Antibody variants against a 4Fe-4S ferredoxin-type domain-containing protein

Target, a 4Fe-4S ferredoxin-type domain-containing protein: MAKVVIDELRCKGCALCTAACPHGLLQLRRTISRQGFFPVELSSDKQDRCTSCALCAQMCPDLAISVFRKKKSE

Starting antibody Fv, heavy and light variable domains: VH: EVQLVQSGAEVKKPGSSVKVSCKASGYSIRYYRYSWVRQAPGQGLEWMGVILPLFGIINYAQKFQGRVTITADESTSTAYMELSSLRSEDTAVYYCARNELGAGVVLAYWGQGTLVTVSS VL: NFMLTQPHSVSESPGKTVTISCTRSSGSIDGYNVQWYQQRPGSAPTTVIYEDSERPSGVPDRFSGSIDSSSNSASLTISGLKTEDEADYYCQSPGDEPYTYVFGGGTKLTVL

This is the structural model for those sequences.
Amino acid sequence: MAKVVIDELRCKGCALCTAACPHGLLQLRRTISRQGFFPVELSSDKQDRCTSCALCAQMCPDLAISVFRKKKSE
Amino acid sequence: EVQLVQSGAEVKKPGSSVKVSCKASGYSIRYYRYSWVRQAPGQGLEWMGVILPLFGIINYAQKFQGRVTITADESTSTAYMELSSLRSEDTAVYYCARNELGAGVVLAYWGQGTLVTVSS
Amino acid sequence: NFMLTQPHSVSESPGKTVTISCTRSSGSIDGYNVQWYQQRPGSAPTTVIYEDSERPSGVPDRFSGSIDSSSNSASLTISGLKTEDEADYYCQSPGDEPYTYVFGGGTKLTVL
């Protein structure tokens, strides 16, 4: 389970969270969502650099971002 | 159109301070990162620090800790960088730069630069 | 803490291809999102590549970026060199610490 989960049904691609991330881990996805937007993403190869600070979720006007402390076990 | 207009060139004596301004036009500075980057004559780009006004986040490169102060005035849409205890090695062009939305680590928009000359 | 190391200078003839490297000194470069900036004399830098390999609007497709995980490096490749490409080129990535940036030392490209 990822530390950061973006709900693409809610995300309208305003991208404010990309400035908020301390480590610059978020970017706009290059493929359109069912809702017609380019949502933000945190790719799986960057999840381990996330510190779960939740600044991205705090910034999000569409309540599209959920932040978890740690990945579920693997 | 994003424009960053910096204050004019300055000549300073060693031990003094300089404060460079960077005025953004056409938008609120609140939501963007503003970095300061300097370049000594014939040398490379050197990152000094960043401000993100929305969260009150300010961070400085370790080399400049204790000498640099970065601020923002949202009412005038202006970011500032002040460097104290100037030395001849601080002679450089000082740039401000703003991120692009969707690419928070990209310095997409740059001011024209401000030459600061430190000489006795 | 890490450094990004670039060759000091490179040169090549018009119409040819040049590659500028950017090697990270410690820790993996993968997933850091490397940018490349062009700086012509007397001007502020401009972005030619962002997020490893993406081109901003208006940048010709003869500019390309790539990552080589085995050498822990990023590369800027310029094909079909033109005299207007003569400039300094800098790589940049986020640092390991929050809200930090790391620049490479810069590469002077001469087009002969």
């Amino acid at each position: 389970m990822a530390k950061v989960v973006i709900d693409e049904l809610r995300c309208k691609g305003c991208a404010l969270c990309t400035a908020a991330c301390p480590h610059g881990l978020l970017q706009l996805r290059r493929t359109i969502s069912r809702q017609g937007f380019f949502p933000v993403e945190l790719s799986s190869d960057k999840q381990d650099r996330c510190t779960s600070c939740a600044l991205c979720a705090q910034m999000c006007p569409d309540l599209a971002i959920s932040v978890f402390r740690k990945k579920k076990s693997e | 159109e994003v424009q960053l207009v910096q204050s004019g060139a300055e000549v300073k004596k060693p031990g003094s301070s300089v404060k460079v301004s960077c005025k953004a036009s056409g938008y609120s500075i609140r939501y963007y990162r503003y970095s300061w980057v300097r370049q000594a004559p014939g040398q490379g780009l050197e990152w000094m620090g960043v401000i993100l006004p929305l969260f009150g986040i300010i961070n400085y490169a370790q080399k400049f800790q204790g000498r640099v102060t970065i601020t923002a005035d949202e009412s005038t849409s202006t970011a500032y960088m002040e460097l104290s205890s100037l030395r001849s090695e601080d002679t450089a062009v000082y740039y401000c730069a703003r991120n692009e939305l969707g690419a928070g680590v990209v310095l997409a928009y740059w001011g024209q630069g401000t030459l600061v000359t430190v000489s006795s | 803490n890490f450094m990004l190391t670039q060759p000091h200078s490179v040169s090549e003839s018009p119409g040819k291809t040049v590659t500028i490297s950017c090697t990270r000194s410690s820790g993996s470069i993968d997933g850091y999102n490397v940018q490349w900036y062009q700086q012509r004399p007397g001007s502020a830098p401009t972005t030619v590549i962002y997020e490893d390999s993406e081109r901003p609007s208006g940048v010709p497709d003869r500019f390309s970026g790539s990552i080589d995980s085995s050498s822990n490096s990023a590369s800027l490749t310029i094909s079909g060199l033109k005299t207007e490409d003569e400039a300094d080129y800098y790589c940049q990535s986020p640092g390991d610490e929050p809200y930090t940036y790391v620049f490479g030392g810069g590469t002077k490209l001469t087009v002969l």

The site centred on the target's stretch from C14 to R30, where a helical segment bearing A19 and A20 led into a loop through P22 and H23. Target K46 and R49 flanked it on the light-chain side, and target L55, Q58 and M59 on the heavy-chain side. Residues are numbered sequentially along each chain, and antibody residues are labelled heavy or light. All structures and changes in binding described here were computed predictions, and none was checked by experiment.

The first candidate carried heavy Y31→H in CDR-H1, where the tyrosine rested against target L16. Predicted binding was about the same, and the starting design remained the baseline. Histidine also lay against L16, suggesting that a smaller, more polar ring could serve this contact.

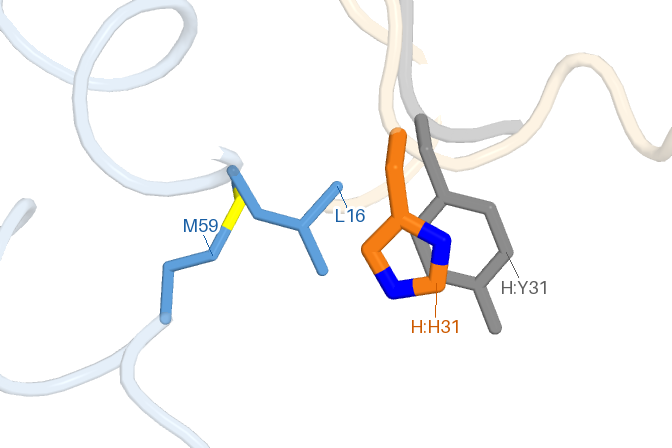
Heavy Y31→H is shown near target L16 and M59, with the old side chain gray, the new one orange and target residues blue. Dashes in these pictures mark polar contacts in a single prediction; some don't hold up in repeat predictions, and the text doesn't count them.

Light Y99→G removed a side chain from CDR-L3. The tyrosine had packed against target A20, C21 and P22 and hydrogen-bonded to the A20 backbone, while its own backbone bonded to that of P22. This candidate was a much poorer predicted binder and was set aside. It could not be placed on the target with confidence, so its contacts were unknown. Losing the ring probably removed an anchor, and glycine may also have loosened the loop.

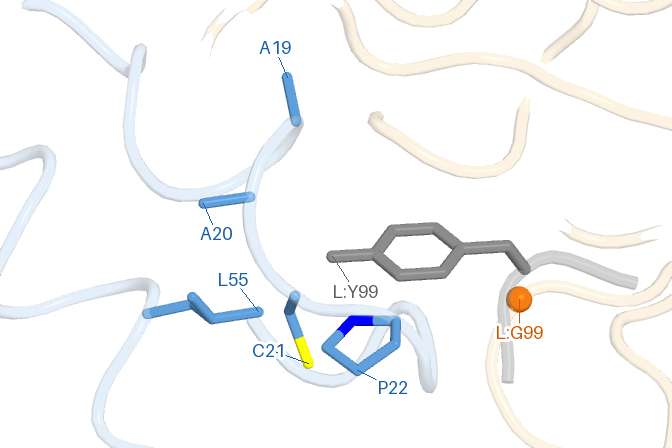
Light Y99→G is shown with target A19, A20, C21, P22 and L55.

In CDR-H3, heavy L101→Y replaced a leucine that touched target A15 and L16. The mutation made little difference to predicted binding, so leucine stayed. Tyrosine kept the contact with A15 but not L16, and its larger ring apparently found no extra surface to cover.

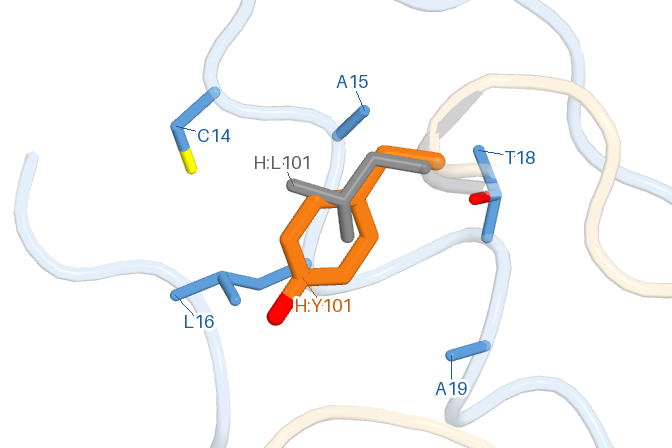
Heavy L101→Y appears beside target C14, A15, L16, T18 and A19.

The next candidate combined heavy L54→T in CDR-H2 with light G31→S in CDR-L1. The leucine had leaned on target M59, and the glycine backbone had hydrogen-bonded to target R49. Together the mutations were predicted to strengthen binding, and both entered the baseline. Threonine still met M59, whereas serine only grazed target L25, K46 and R49, without the backbone bond. Nearby, light Y32 and light P94 gained packing on target H23 as light P98 lost it. A resettling of the light loops around that histidine may have helped, but neither mutation was tried alone, so neither could be given the credit.

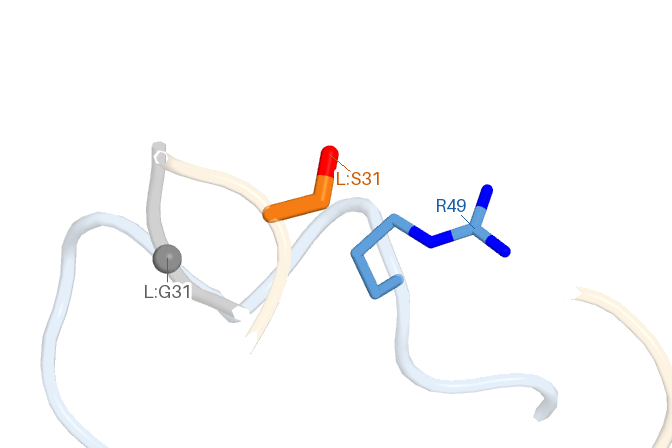
Light G31→S is shown near target R49, with the old binder superimposed on the new pose.

Heavy T54→I then altered the new threonine, which lay against target M59. Predicted binding held roughly level, and threonine was retained. Isoleucine also packed on M59, although heavy Y31 lost its own contact with that methionine. The position seemed to accept a branched side chain with or without a hydroxyl.

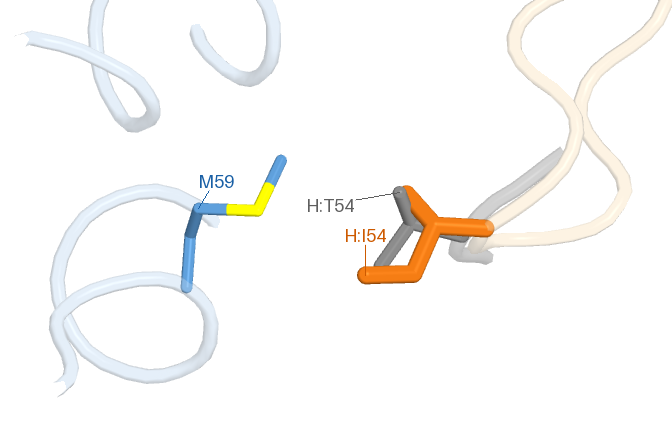
Heavy T54→I is drawn next to target M59.

Light P98→I changed a CDR-L3 proline that only brushed target P22 and H23. The result was a poorer predicted binder, and proline stayed. Isoleucine actually packed against both target residues, so the contacts did not explain the loss. Proline restricts the backbone, and one possibility is that it held the loop in a shape that suited the neighbouring light Y99.

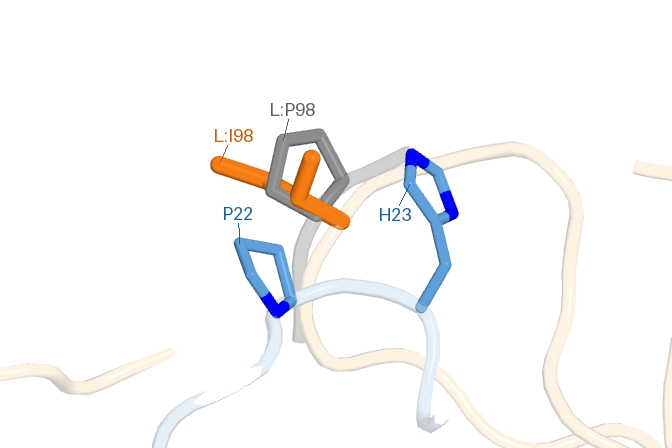
Light P98→I is shown alongside target P22 and H23.

Heavy L101→V shortened the CDR-H3 leucine, which in this baseline rested on target A15. The candidate was about as good a predicted binder as the baseline and was not adopted. Valine made only glancing contact with target C14 and A15. Since tyrosine had also changed little, close packing by this side chain probably contributed little.

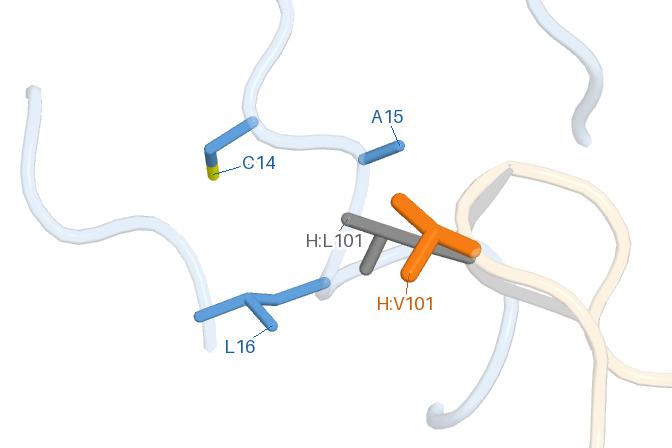
Heavy L101→V appears with target C14, A15 and L16.

Light Y32→E put an acid into CDR-L1, in place of a tyrosine that covered target H23 and L25 and hydrogen-bonded to target R49. It was predicted to weaken binding and was dropped. Glutamate formed a salt bridge with R49, the light S31 backbone bonded to the same arginine, and light P98 reached target P22. However, the ring's packing disappeared, as did the contact between light P94 and target H23. A salt bridge must repay the cost of stripping water from its charges, and this one probably could not also make up for the lost aromatic surface.

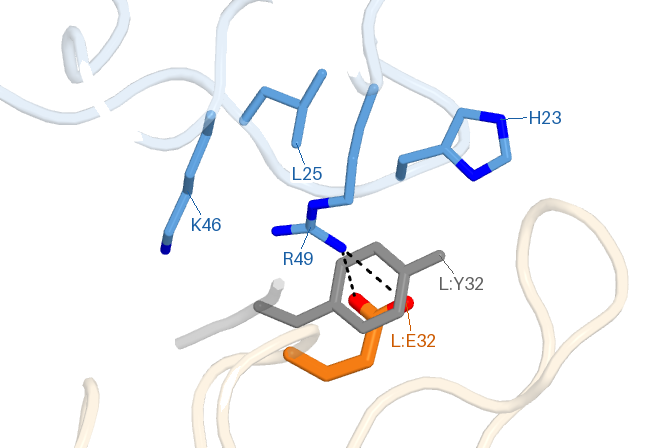
Light Y32→E is drawn among target H23, L25, K46 and R49.

Light Y99→W enlarged the CDR-L3 ring. In the baseline, tyrosine sat against target A20 and P22, with a hydrogen bond to the A20 backbone and a backbone-to-backbone bond with P22. Tryptophan gave a better predicted binder, which became the baseline. It gave up the bond to A20, preserved the other contacts and extended to target L55. Meanwhile heavy L101 gained contact with target L16 and light P98 with target H23, while heavy F55 left A20. Taken with the glycine result, this suggested that broad coverage of a nonpolar patch mattered more than the tyrosine hydroxyl.

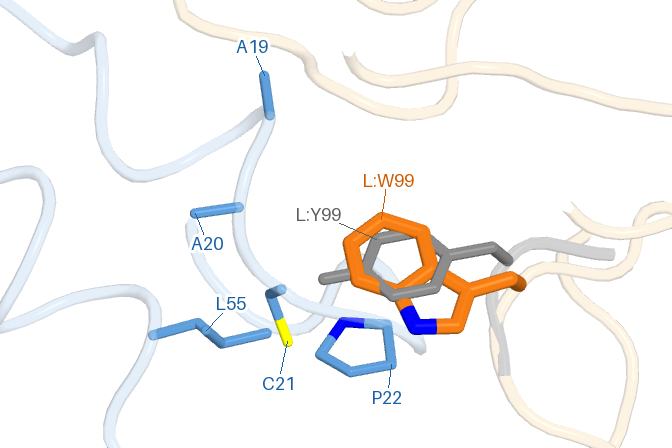
Light Y99→W is shown with target A19, A20, C21, P22 and L55.

Heavy G104→Y added a ring at a CDR-H3 glycine that scarcely reached target T18 and A19. The mutation was predicted to weaken binding greatly, so glycine was kept. Tyrosine packed against target T18 and the run from G24 to Q27, and hydrogen-bonded to the G24 backbone. Heavy Y31 also gained contact with target L16, and heavy F55 with target A20. Against that, heavy A103 lost its backbone bond to T18, heavy V105 came off G24, and light S31 came off target R49. The ring probably displaced a closely fitted loop, and its new contacts did not compensate.

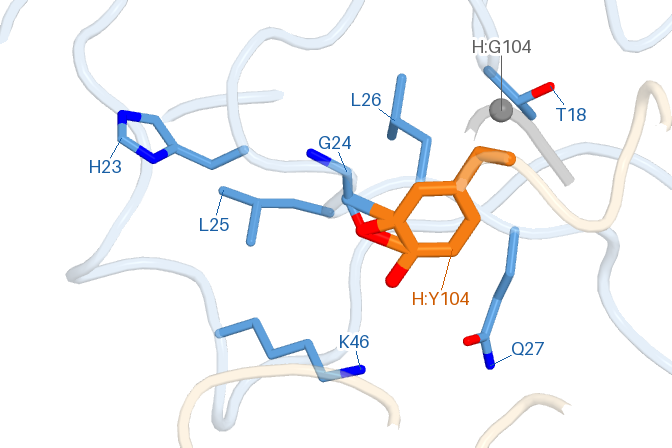
Heavy G104→Y appears with target T18, H23, G24, L25, L26, Q27 and K46.

Heavy E100→Q neutralised a CDR-H3 glutamate that had no persistent contact with the target. This candidate was a better predicted binder and was carried forward as the baseline. Glutamine made no lasting contact either, and packing on target L16 merely passed from heavy L101 to heavy Y31. The contacts left the gain unexplained, though removing a charge might have eased burial of the loop or adjusted its shape.

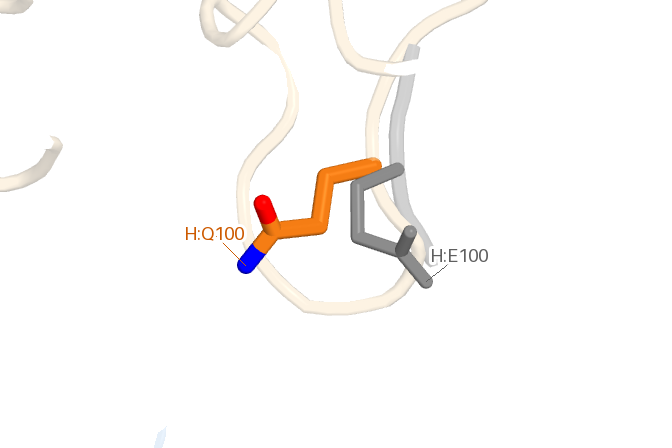
Heavy E100→Q is shown with no target residue close enough to draw.

Light D52→N made a similar acid-to-amide exchange in CDR-L2, at another residue without a stable target contact. Predicted binding was essentially unchanged, and aspartate remained. Asparagine likewise stayed out of the interface, suggesting that removing negative charge was not helpful everywhere.

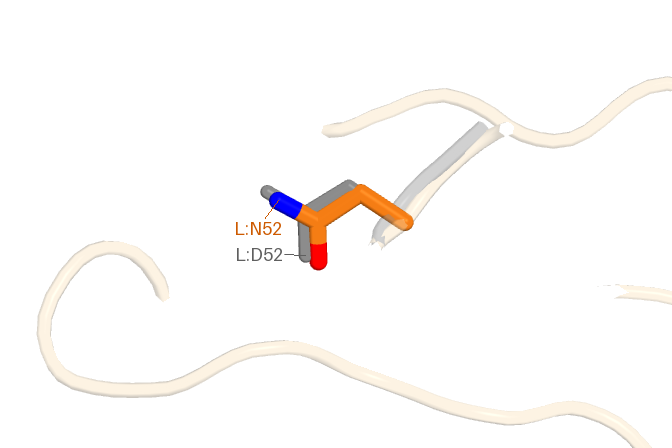
Light D52→N appears alone, with the target too distant to be drawn.

Heavy F55→M replaced a CDR-H2 ring that lay across target L55, Q58 and M59. The two versions were comparable predicted binders, so the baseline kept phenylalanine. Methionine held those contacts and added target A20, while heavy L52 lost touch with M59. A flexible nonpolar chain could apparently cover this helical surface about as well as a ring.

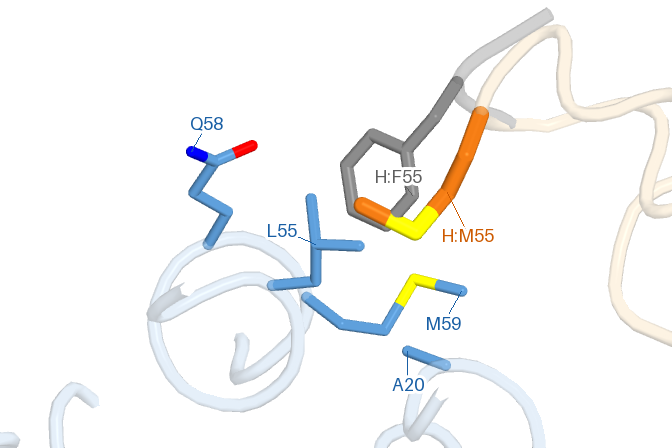
Heavy F55→M is drawn beside target A20, L55, Q58 and M59.

Another candidate paired heavy L52→F in CDR-H2 with light Y32→W. The leucine had contacted target A19 and M59, and the tyrosine target H23 and L25. The pair was predicted to leave binding much as it was, and neither mutation was kept. Both new rings preserved the old contacts, with phenylalanine adding target A20 and tryptophan adding target R49. Hydrogen bonds appeared from heavy R33 to the target P22 backbone, and from the backbones of light D30 and light D96 to target K46 and H23, respectively. Bonds from light N33 to target Q27 and from the light G95 backbone to H23 were lost, along with light W99 packing on target L55. The gains and losses may have cancelled.

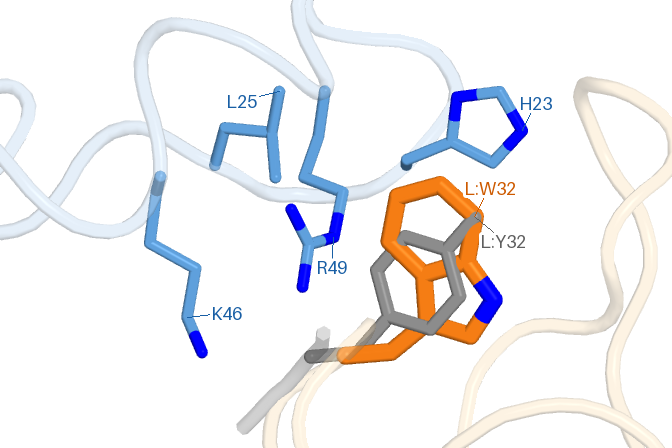
Light Y32→W is shown among target H23, L25, K46 and R49.

Heavy L52→F was also tried alone, again replacing the leucine on target A19 and M59. Predicted binding stayed near the baseline, which was retained. Phenylalanine again reached target A20, and light W99 again lost target L55, so that trade did not require the light-chain mutation. The two large rings may have competed for room over the same patch.

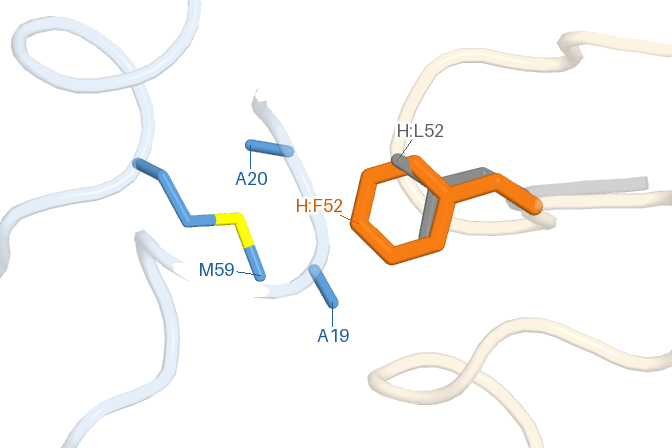
Heavy L52→F appears next to target A19, A20 and M59.

The best design overall carried heavy L54→T, heavy E100→Q, light G31→S and light Y99→W. It was a far better predicted binder than the start, and its interface was modelled with confidence.

Its sequence was: VH: EVQLVQSGAEVKKPGSSVKVSCKASGYSIRYYRYSWVRQAPGQGLEWMGVILPTFGIINYAQKFQGRVTITADESTSTAYMELSSLRSEDTAVYYCARNQLGAGVVLAYWGQGTLVTVSS VL: NFMLTQPHSVSESPGKTVTISCTRSSGSIDSYNVQWYQQRPGSAPTTVIYEDSERPSGVPDRFSGSIDSSSNSASLTISGLKTEDEADYYCQSPGDEPWTYVFGGGTKLTVL

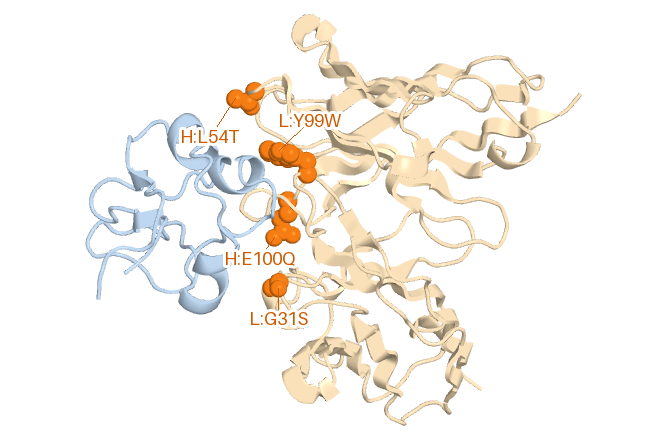
The whole final complex is shown with the target pale blue, the binder pale orange and the side chains that differ from the start as orange spheres.

For this target, the predictions favored a large aromatic at light 99, preferably tryptophan, over target A20, P22 and L55, and another aromatic at light 32 against target H23 and L25. Around target M59 they tolerated several packing residues: leucine or phenylalanine at heavy 52, threonine or isoleucine at heavy 54, and phenylalanine or methionine at heavy 55. Heavy 31 and heavy 101 were also permissive, while heavy 100 did better as glutamine than as glutamate. Threonine at heavy 54 and serine at light 31 were favored as a pair.

The best model also held polar contacts whose importance went untested. Heavy R33 bonded to the backbone of target A19 and C21, the backbones of heavy G102 and heavy A103 bonded to target T18, and light E51 and light E54 formed salt bridges with target R30. The predictions disfavored stripping the ring from light 99, trading the light 32 ring for an acid, replacing the light 98 proline with isoleucine, and putting a bulky residue in place of the heavy 104 glycine. Added contact alone was a poor guide to predicted binding, probably because the loops also had to keep their fit.